Scientist: Our target is UPF0250 protein DSM104440_03682: MQSPPDPSQSPLQFPTVFPIKVMGRREDGFAQVVSEITLKHAPDFHPETIEMRSSKNGRYISFTVTINAKSREQLDALYSELSKHPMVLMVL

The starting binder is a nanobody: QLQLVESGGGLVQAGGSMRLSCAASGTIDDYLMGWHRQAPGKQRELVAKIGNYKTEYDDSVKGRFTISRDNTKNTVYLQMNSLKVEDTAVYYCAAATILEGDWAYWGQGTQVTVSS

The two are predicted to dock like this:
């Protein structure tokens, strides 16, 4: 069946506004780490726009950083560095 | 509680194709989604997983299987091509987020049988 492409599976067209969810344990400095890594790869990111959500039991935290993604290379580098950081358990 | 329901399994000849679907009862935007399988007498194994950006595949299915997601329909798919007898298994859809634990939600499974 050849329906129109699934929007979530369409190739990215750059530049694009791109939200990234970064999840880990609630620890002091985690927000700062996420912001610093994001700024390194996306200098036009505004850290005050970071969104935060906690798990029901308060043990885990999710940050959403939204960047103006300029290339696949930029996104790949940002995802890689976030994923390697010891405080980060999951990047979506 | 997120509920997952798989569909699309059945009997298929070796070399054939099949597409599995996984319908979620709610929003999947915050979940890592995956397909696992369990062949008779074997441990359950991850086949493919998909976030909002990246996909990963077990080496045994690379180039033959494609995972995809449609967050607007809360659905995950597994397109399986060039099927082999060793792909015979019960296939399970699963969802993970660190906020609710690793693979915290599982479907009931759908049988895929590949005959020679």

How does it sit?

Colleague: Structures and binding effects here are all computed, not measured. Numbering runs sequentially along each chain, without an antibody scheme. In CDR1, D30 forms a salt bridge with target K21, and L32 rests on target M90 and L92. In CDR2, Y53 lies against target L12, F18, L75 and Y79 and hydrogen-bonds to R72 and D76, while K54 meets target Y79. In CDR3, I98 touches target M23 and Y60, and L99 touches target S55.

Scientist: What does L32M/Y53W do to those contacts around target M90 and F18?

Colleague: Predicted affinity is higher, so this becomes the template, the design that further replacements build on. The pose shifts, bringing binder I98 onto target M90. M32 retains leucine's partners. W53 keeps the hydrophobic contacts and the bond to target D76, but packs against R72 instead of hydrogen-bonding. Its larger ring may fill the site better, though either replacement could be responsible.

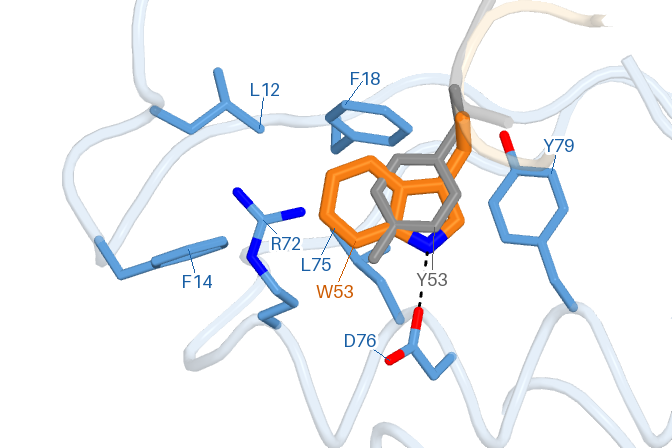
Y53W near target F18, R72, D76 and Y79, with the old side chain gray, the new one orange and target residues blue. These views use one predicted model apiece and draw its polar contacts as dashes; the text counts only contacts that most of the models share.

Scientist: And W53Y/I98W? W53 occupies that site, and I98 now touches target K21, M23 and M90.

Colleague: This mutant is predicted to bind more weakly. Y53 hydrogen-bonds to target R72 again, while W98 keeps target M23 but leaves K21 and M90 for R53 through S55, I61 and S62. Those additions apparently don't repay the losses.

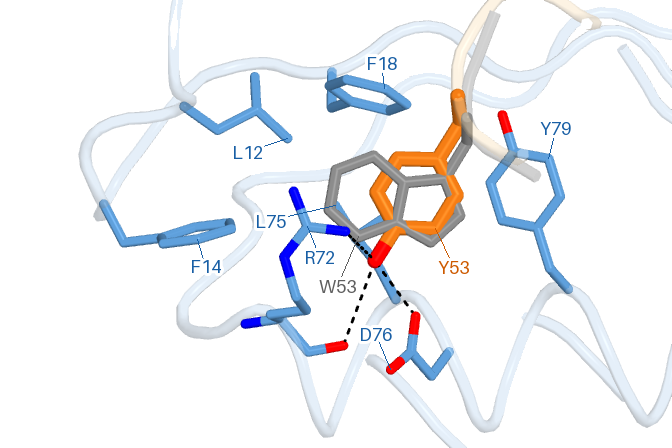
W53Y among target F18, R72, D76 and Y79.

Scientist: Binder N52 lies against target L92, and K54 against target Y79. What about N52V/K54F?

Colleague: Predicted affinity is lower. Both positions keep their partners, but binder L99 loses target S55. The local contacts offer no clear explanation.

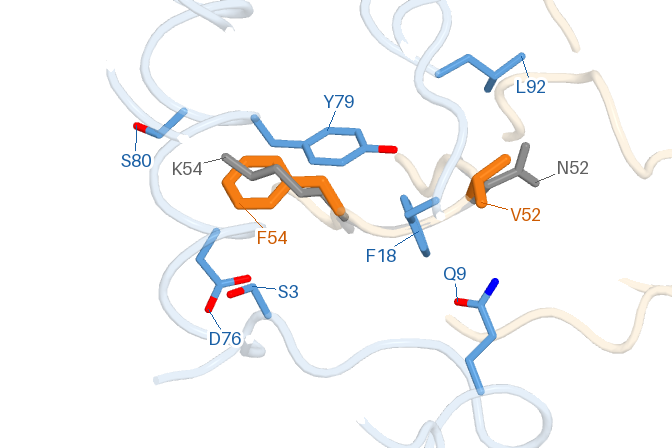
N52V/K54F with target F18, Y79 and L92.

Scientist: How does M32V/E100Y fare? M32 covers target M90 and L92, whereas E100 only grazes target Y60.

Colleague: It is predicted to bind far more weakly, and no reliable pose emerges. Valine may be too short, or tyrosine hard to accommodate; their effects can't be separated.

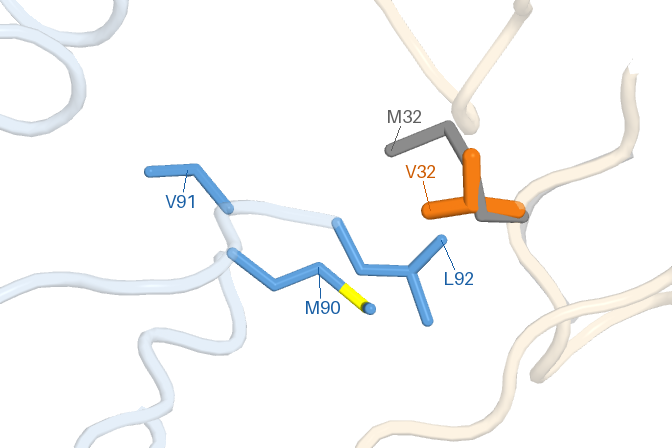
M32V beside target M90, V91 and L92.

Scientist: Take N52I/L99F/E100Y. N52 meets target L92, L99 lies along target R53, S54, S55 and S62, and E100 brushes target Y60.

Colleague: Predicted affinity is much lower, with no dependable placement to read contacts from. E100Y is common to this mutant and the previous one, which makes it a suspect without establishing blame.

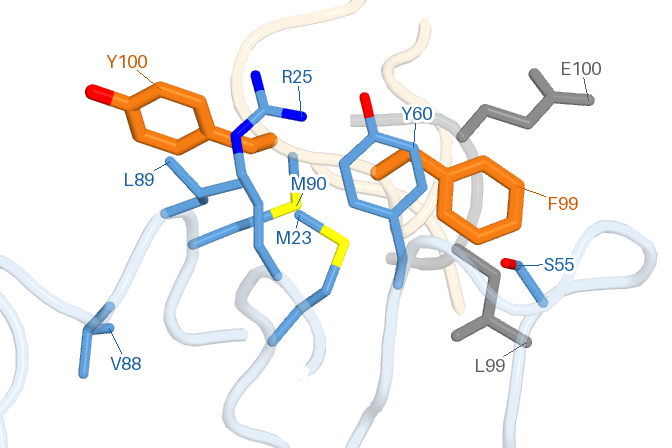
L99F/E100Y laid onto the template's pose, near target M23, S55 and Y60.

Scientist: What about N52V alone, at the contact with target L92?

Colleague: It is predicted to bind much more weakly, and its pose is uncertain. The drop is smaller when K54F accompanies it, suggesting that valine's effect depends on its neighbors.

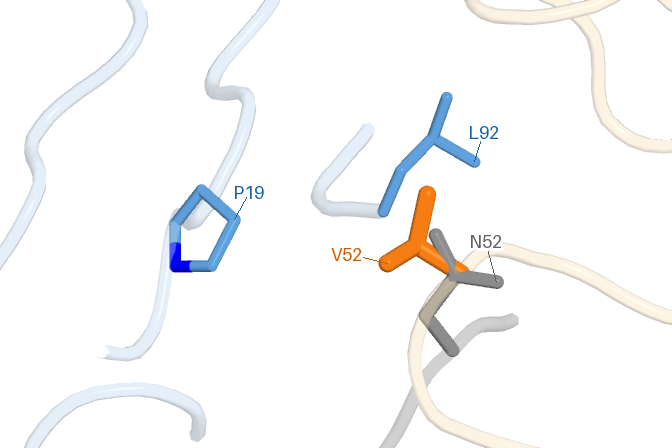
N52V near target P19 and L92.

Scientist: D30E lengthens the acid paired with target K21. What follows?

Colleague: Predicted affinity is about the same, so the template keeps D30. E30 leans on target K21 and forms its salt bridge with target R53 instead, plausibly an even exchange.

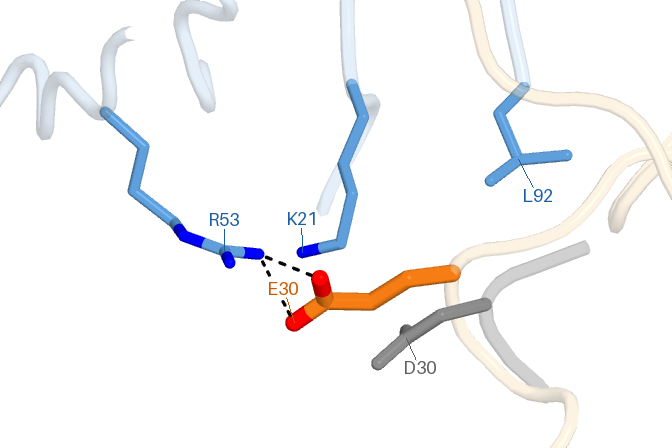
D30E with target K21, R53 and L92.

Scientist: And L99F alone, where leucine meets target R53 through S55 and S62?

Colleague: Predicted binding is essentially unchanged, and leucine stays. F99 touches target S54, S55 and Y60, while binder I98 loses target M90. The new aromatic contact may just offset what is surrendered.

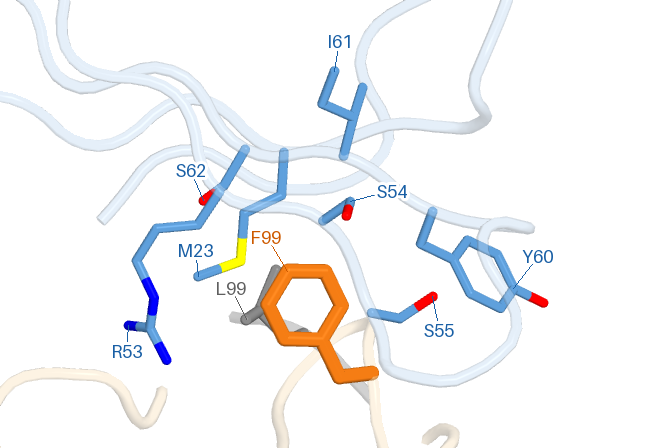
L99F beside target S54, S55 and Y60.

Scientist: E100G removes a side chain that hardly reaches target Y60. What happens?

Colleague: Predicted affinity is lower. G100 makes no lasting contact. So little is lost directly that the cost may come from a more flexible loop or the missing charge.

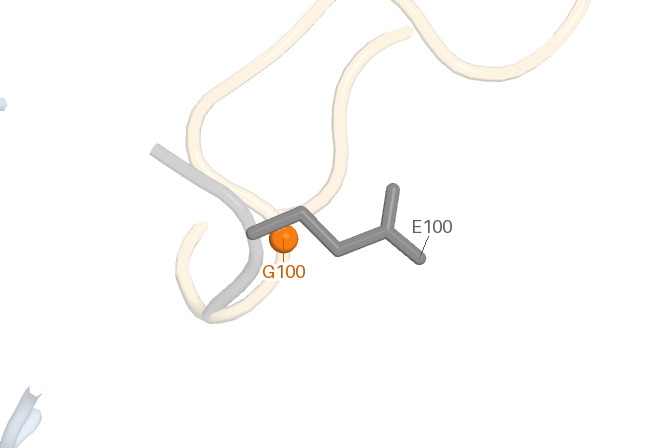
E100G, with no target residue close enough to draw.

Scientist: What of Y31Q/A96T/G101D? The original residues just skim target L92, M90 and M23, respectively.

Colleague: The mutant is predicted to bind more weakly. Q31 and T96 remain marginal. D101 gains a salt bridge to target R59 and both packs against and hydrogen-bonds to Y60, and binder I98 reaches target L92. These gains leave the decline unexplained.

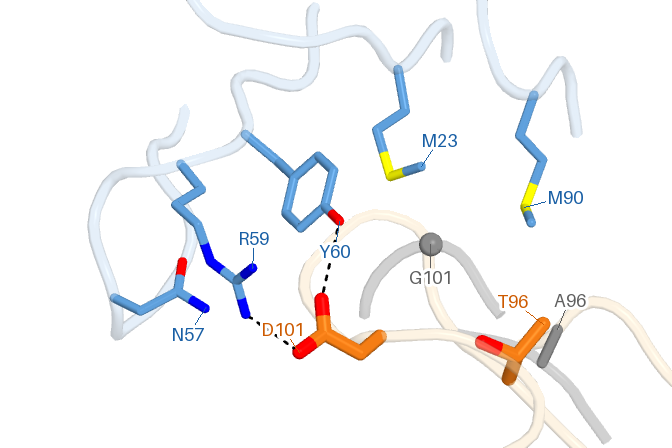
A96T/G101D near target R59, Y60 and M90.

Scientist: Consider M32I/I98V/L99D. M32 touches target M90 and L92, I98 spans target K21, M23 and M90, and L99 lies around target S54.

Colleague: Predicted affinity is lower. I32 keeps both partners, but V98 retains only target M23. D99 trades its packing for a salt bridge with target R53, and binder E100 pairs with target K56. Such charge pairs compete with water and may not compensate for lost nonpolar packing.

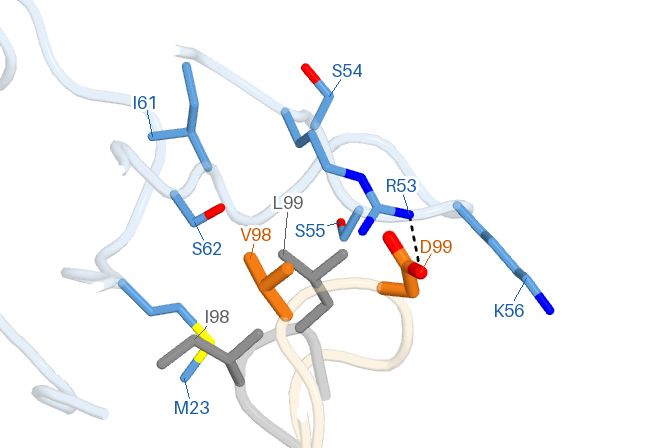
I98V/L99D with target M23, R53 and K56.

Scientist: And W53V/L99H? W53 sits among target L12, F18, L75 and Y79, with L99 along target R53 through S55.

Colleague: It is predicted to bind far more weakly and can't be placed reliably. Valine lacks both the ring's breadth and its hydrogen bond donor for target D76, a likely cost, although histidine may contribute.

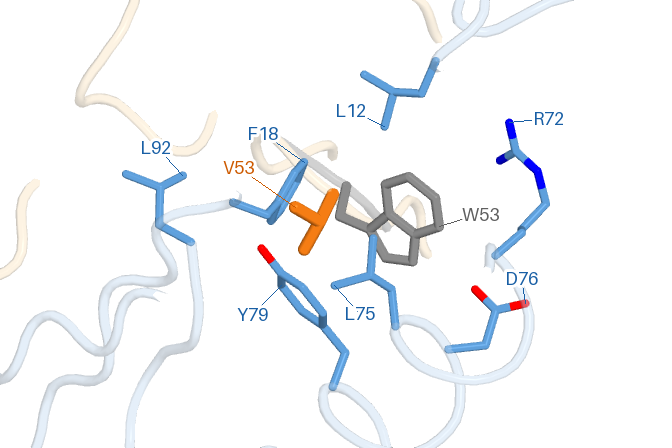
W53V laid onto the template's pose, among target L12, F18, D76 and Y79.

Scientist: How about N52D/L99D/E100N, changing the contacts at target L92, the stretch around S54 and the edge of Y60?

Colleague: Predicted affinity is lower. D52 stays against target L92 and adds a hydrogen bond between their backbones. D99 only skims target S55, K56 and Y60, and N100 remains peripheral. Losing leucine's packing may again matter.

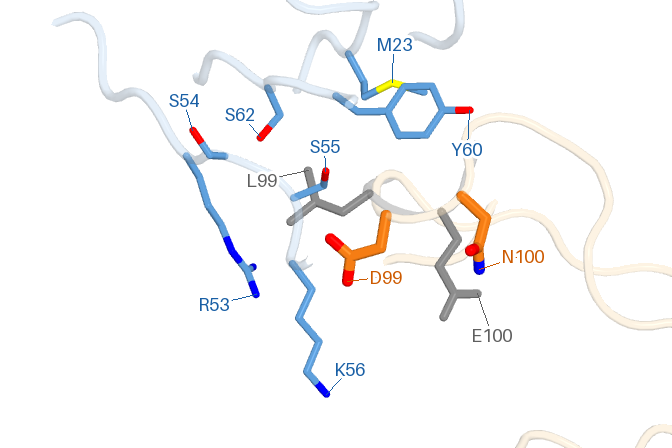
L99D/E100N near target S55, K56 and Y60.

Scientist: What does K54R/I98V/E100D do? K54 rests on target Y79, I98 on target K21, M23 and M90, and E100 grazes target Y60.

Colleague: Predicted affinity hardly moves, so the template stands. In a shifted pose, R54 keeps target Y79 and hydrogen-bonds to its backbone and to S83. V98 touches only target M23, and D100 has no steady partner. Gains and losses may cancel.

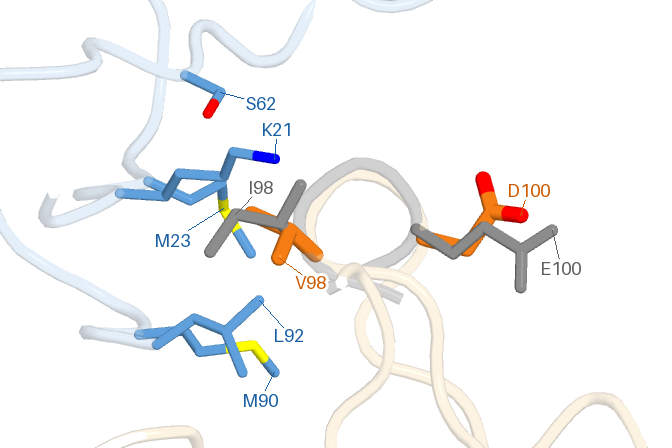
I98V/E100D with target K21, M23 and M90.

Scientist: And N52V/K54Q/I98V, starting from N52 on target L92 and those same contacts for K54 and I98?

Colleague: This mutant is predicted to bind more tightly and becomes the template. The pose shifts. V52 touches target F18 and L92, Q54 keeps target Y79 and hydrogen-bonds to S83, and V98 reaches target K21, M23, S62, M90 and L92. Since N52V alone is harmful, and V98 reaches less in the earlier mutants, the replacements probably work together to reseat the binder.

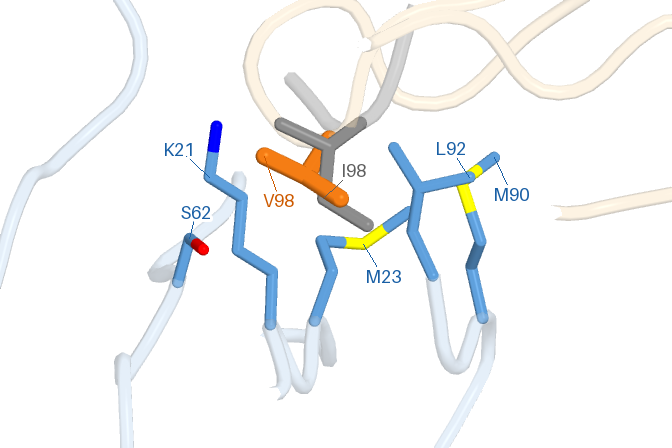
I98V among target K21, M23, S62, M90 and L92.

Scientist: What about T55L/V98Y? Binder T55 scarcely meets target S3, and V98 covers the patch you just described.

Colleague: Predicted affinity is much lower. L55 contacts target Q2 and P4, with a backbone hydrogen bond to Q2. Y98 bonds to target R53 but loses M23 and M90, and binder L99 loses target S54. Tyrosine may be too bulky here, though T55L could share the blame.

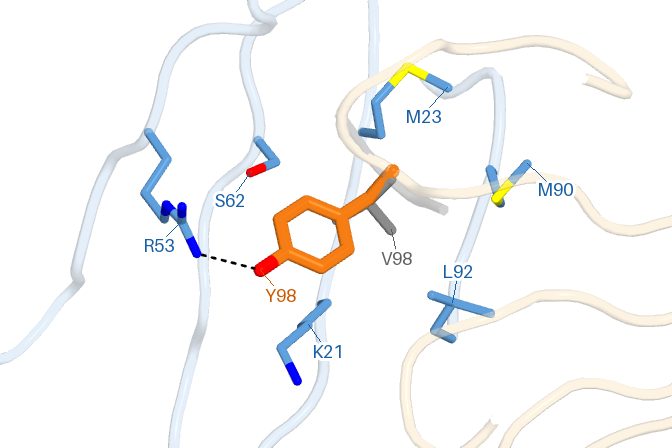
V98Y with target K21, M23, R53 and M90.

Scientist: And E100D alone, where glutamate still brushes target Y60?

Colleague: Predicted affinity is higher, and D100 joins the template. It only grazes target M23, so contacts don't explain the gain. A shorter side chain that keeps the charge might suit the loop.

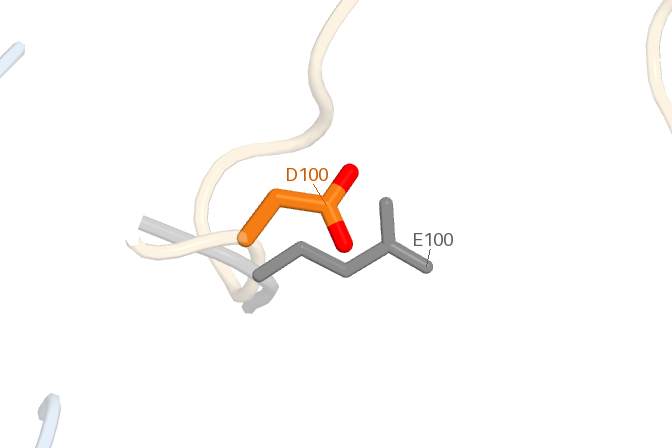
E100D, with no target residue near enough to show.

Scientist: What does V52N/Q54L give? V52 now rests on target L92, while Q54 meets target Y79 and bonds to S83.

Colleague: It is predicted to bind more weakly. Packing on target L92 and Y79 persists, but the S83 bond disappears, and binder V98 loses target K21. Leucine's inability to make that bond may matter, as may the reversion at position 52.

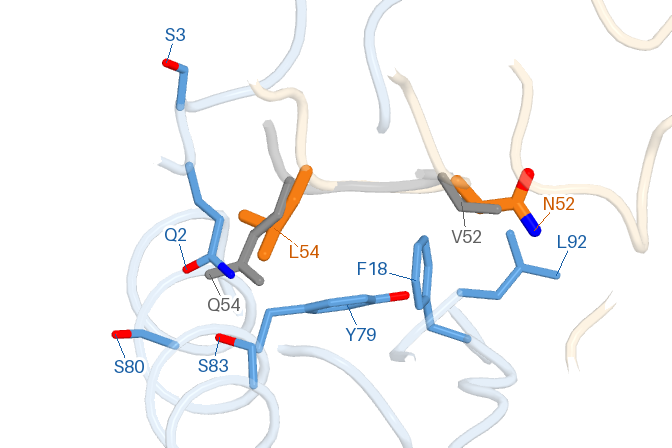
V52N/Q54L near target Y79, S83 and L92.

Scientist: Which design comes out best overall?

Colleague: The one carrying L32M/N52V/Y53W/K54Q/I98V/E100D. It is predicted to bind far more tightly than the start, with a confidently modelled interface. Its sequence is: QLQLVESGGGLVQAGGSMRLSCAASGTIDDYMMGWHRQAPGKQRELVAKIGVWQTEYDDSVKGRFTISRDNTKNTVYLQMNSLKVEDTAVYYCAAATVLDGDWAYWGQGTQVTVSS

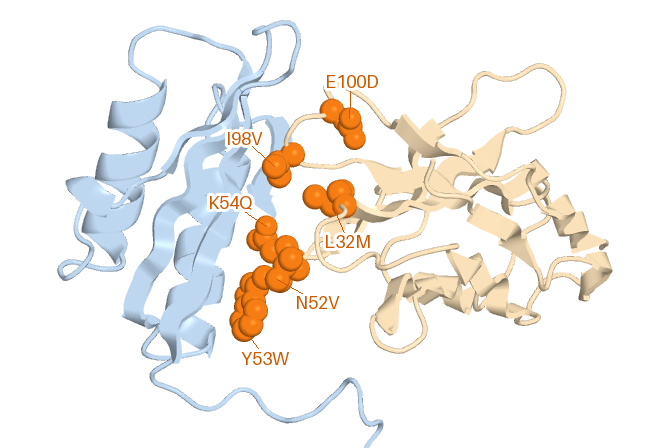
The final complex, with the target pale blue, the binder pale orange and side chains that differ from the start as orange spheres.

Scientist: So what does this target want from a binder?

Colleague: The predictions favor a large aromatic at binder position 53, with tryptophan covering target L12, F18, R72, L75 and Y79 and donating a hydrogen bond to D76. They favor nonpolar packing on target M90 and L92, supplied by M32 and a compact V98, with V52 also on L92. Those valines are favored as a set with Q54, whose polar tip reaches target S83. Around this core, the preferences are an acid at 30 near target K21, leucine or phenylalanine at 99 along target S54 and S55, and aspartate at 100.

The predictions argue against N52V alone and glycine at 100. From combined replacements only, they also discourage valine at 32 or 53, bulky aromatics at 98, aspartate at 99 and tyrosine at 100. Extra salt bridges or hydrogen bonds are no guarantee of higher predicted affinity, especially when nonpolar packing is given up for them.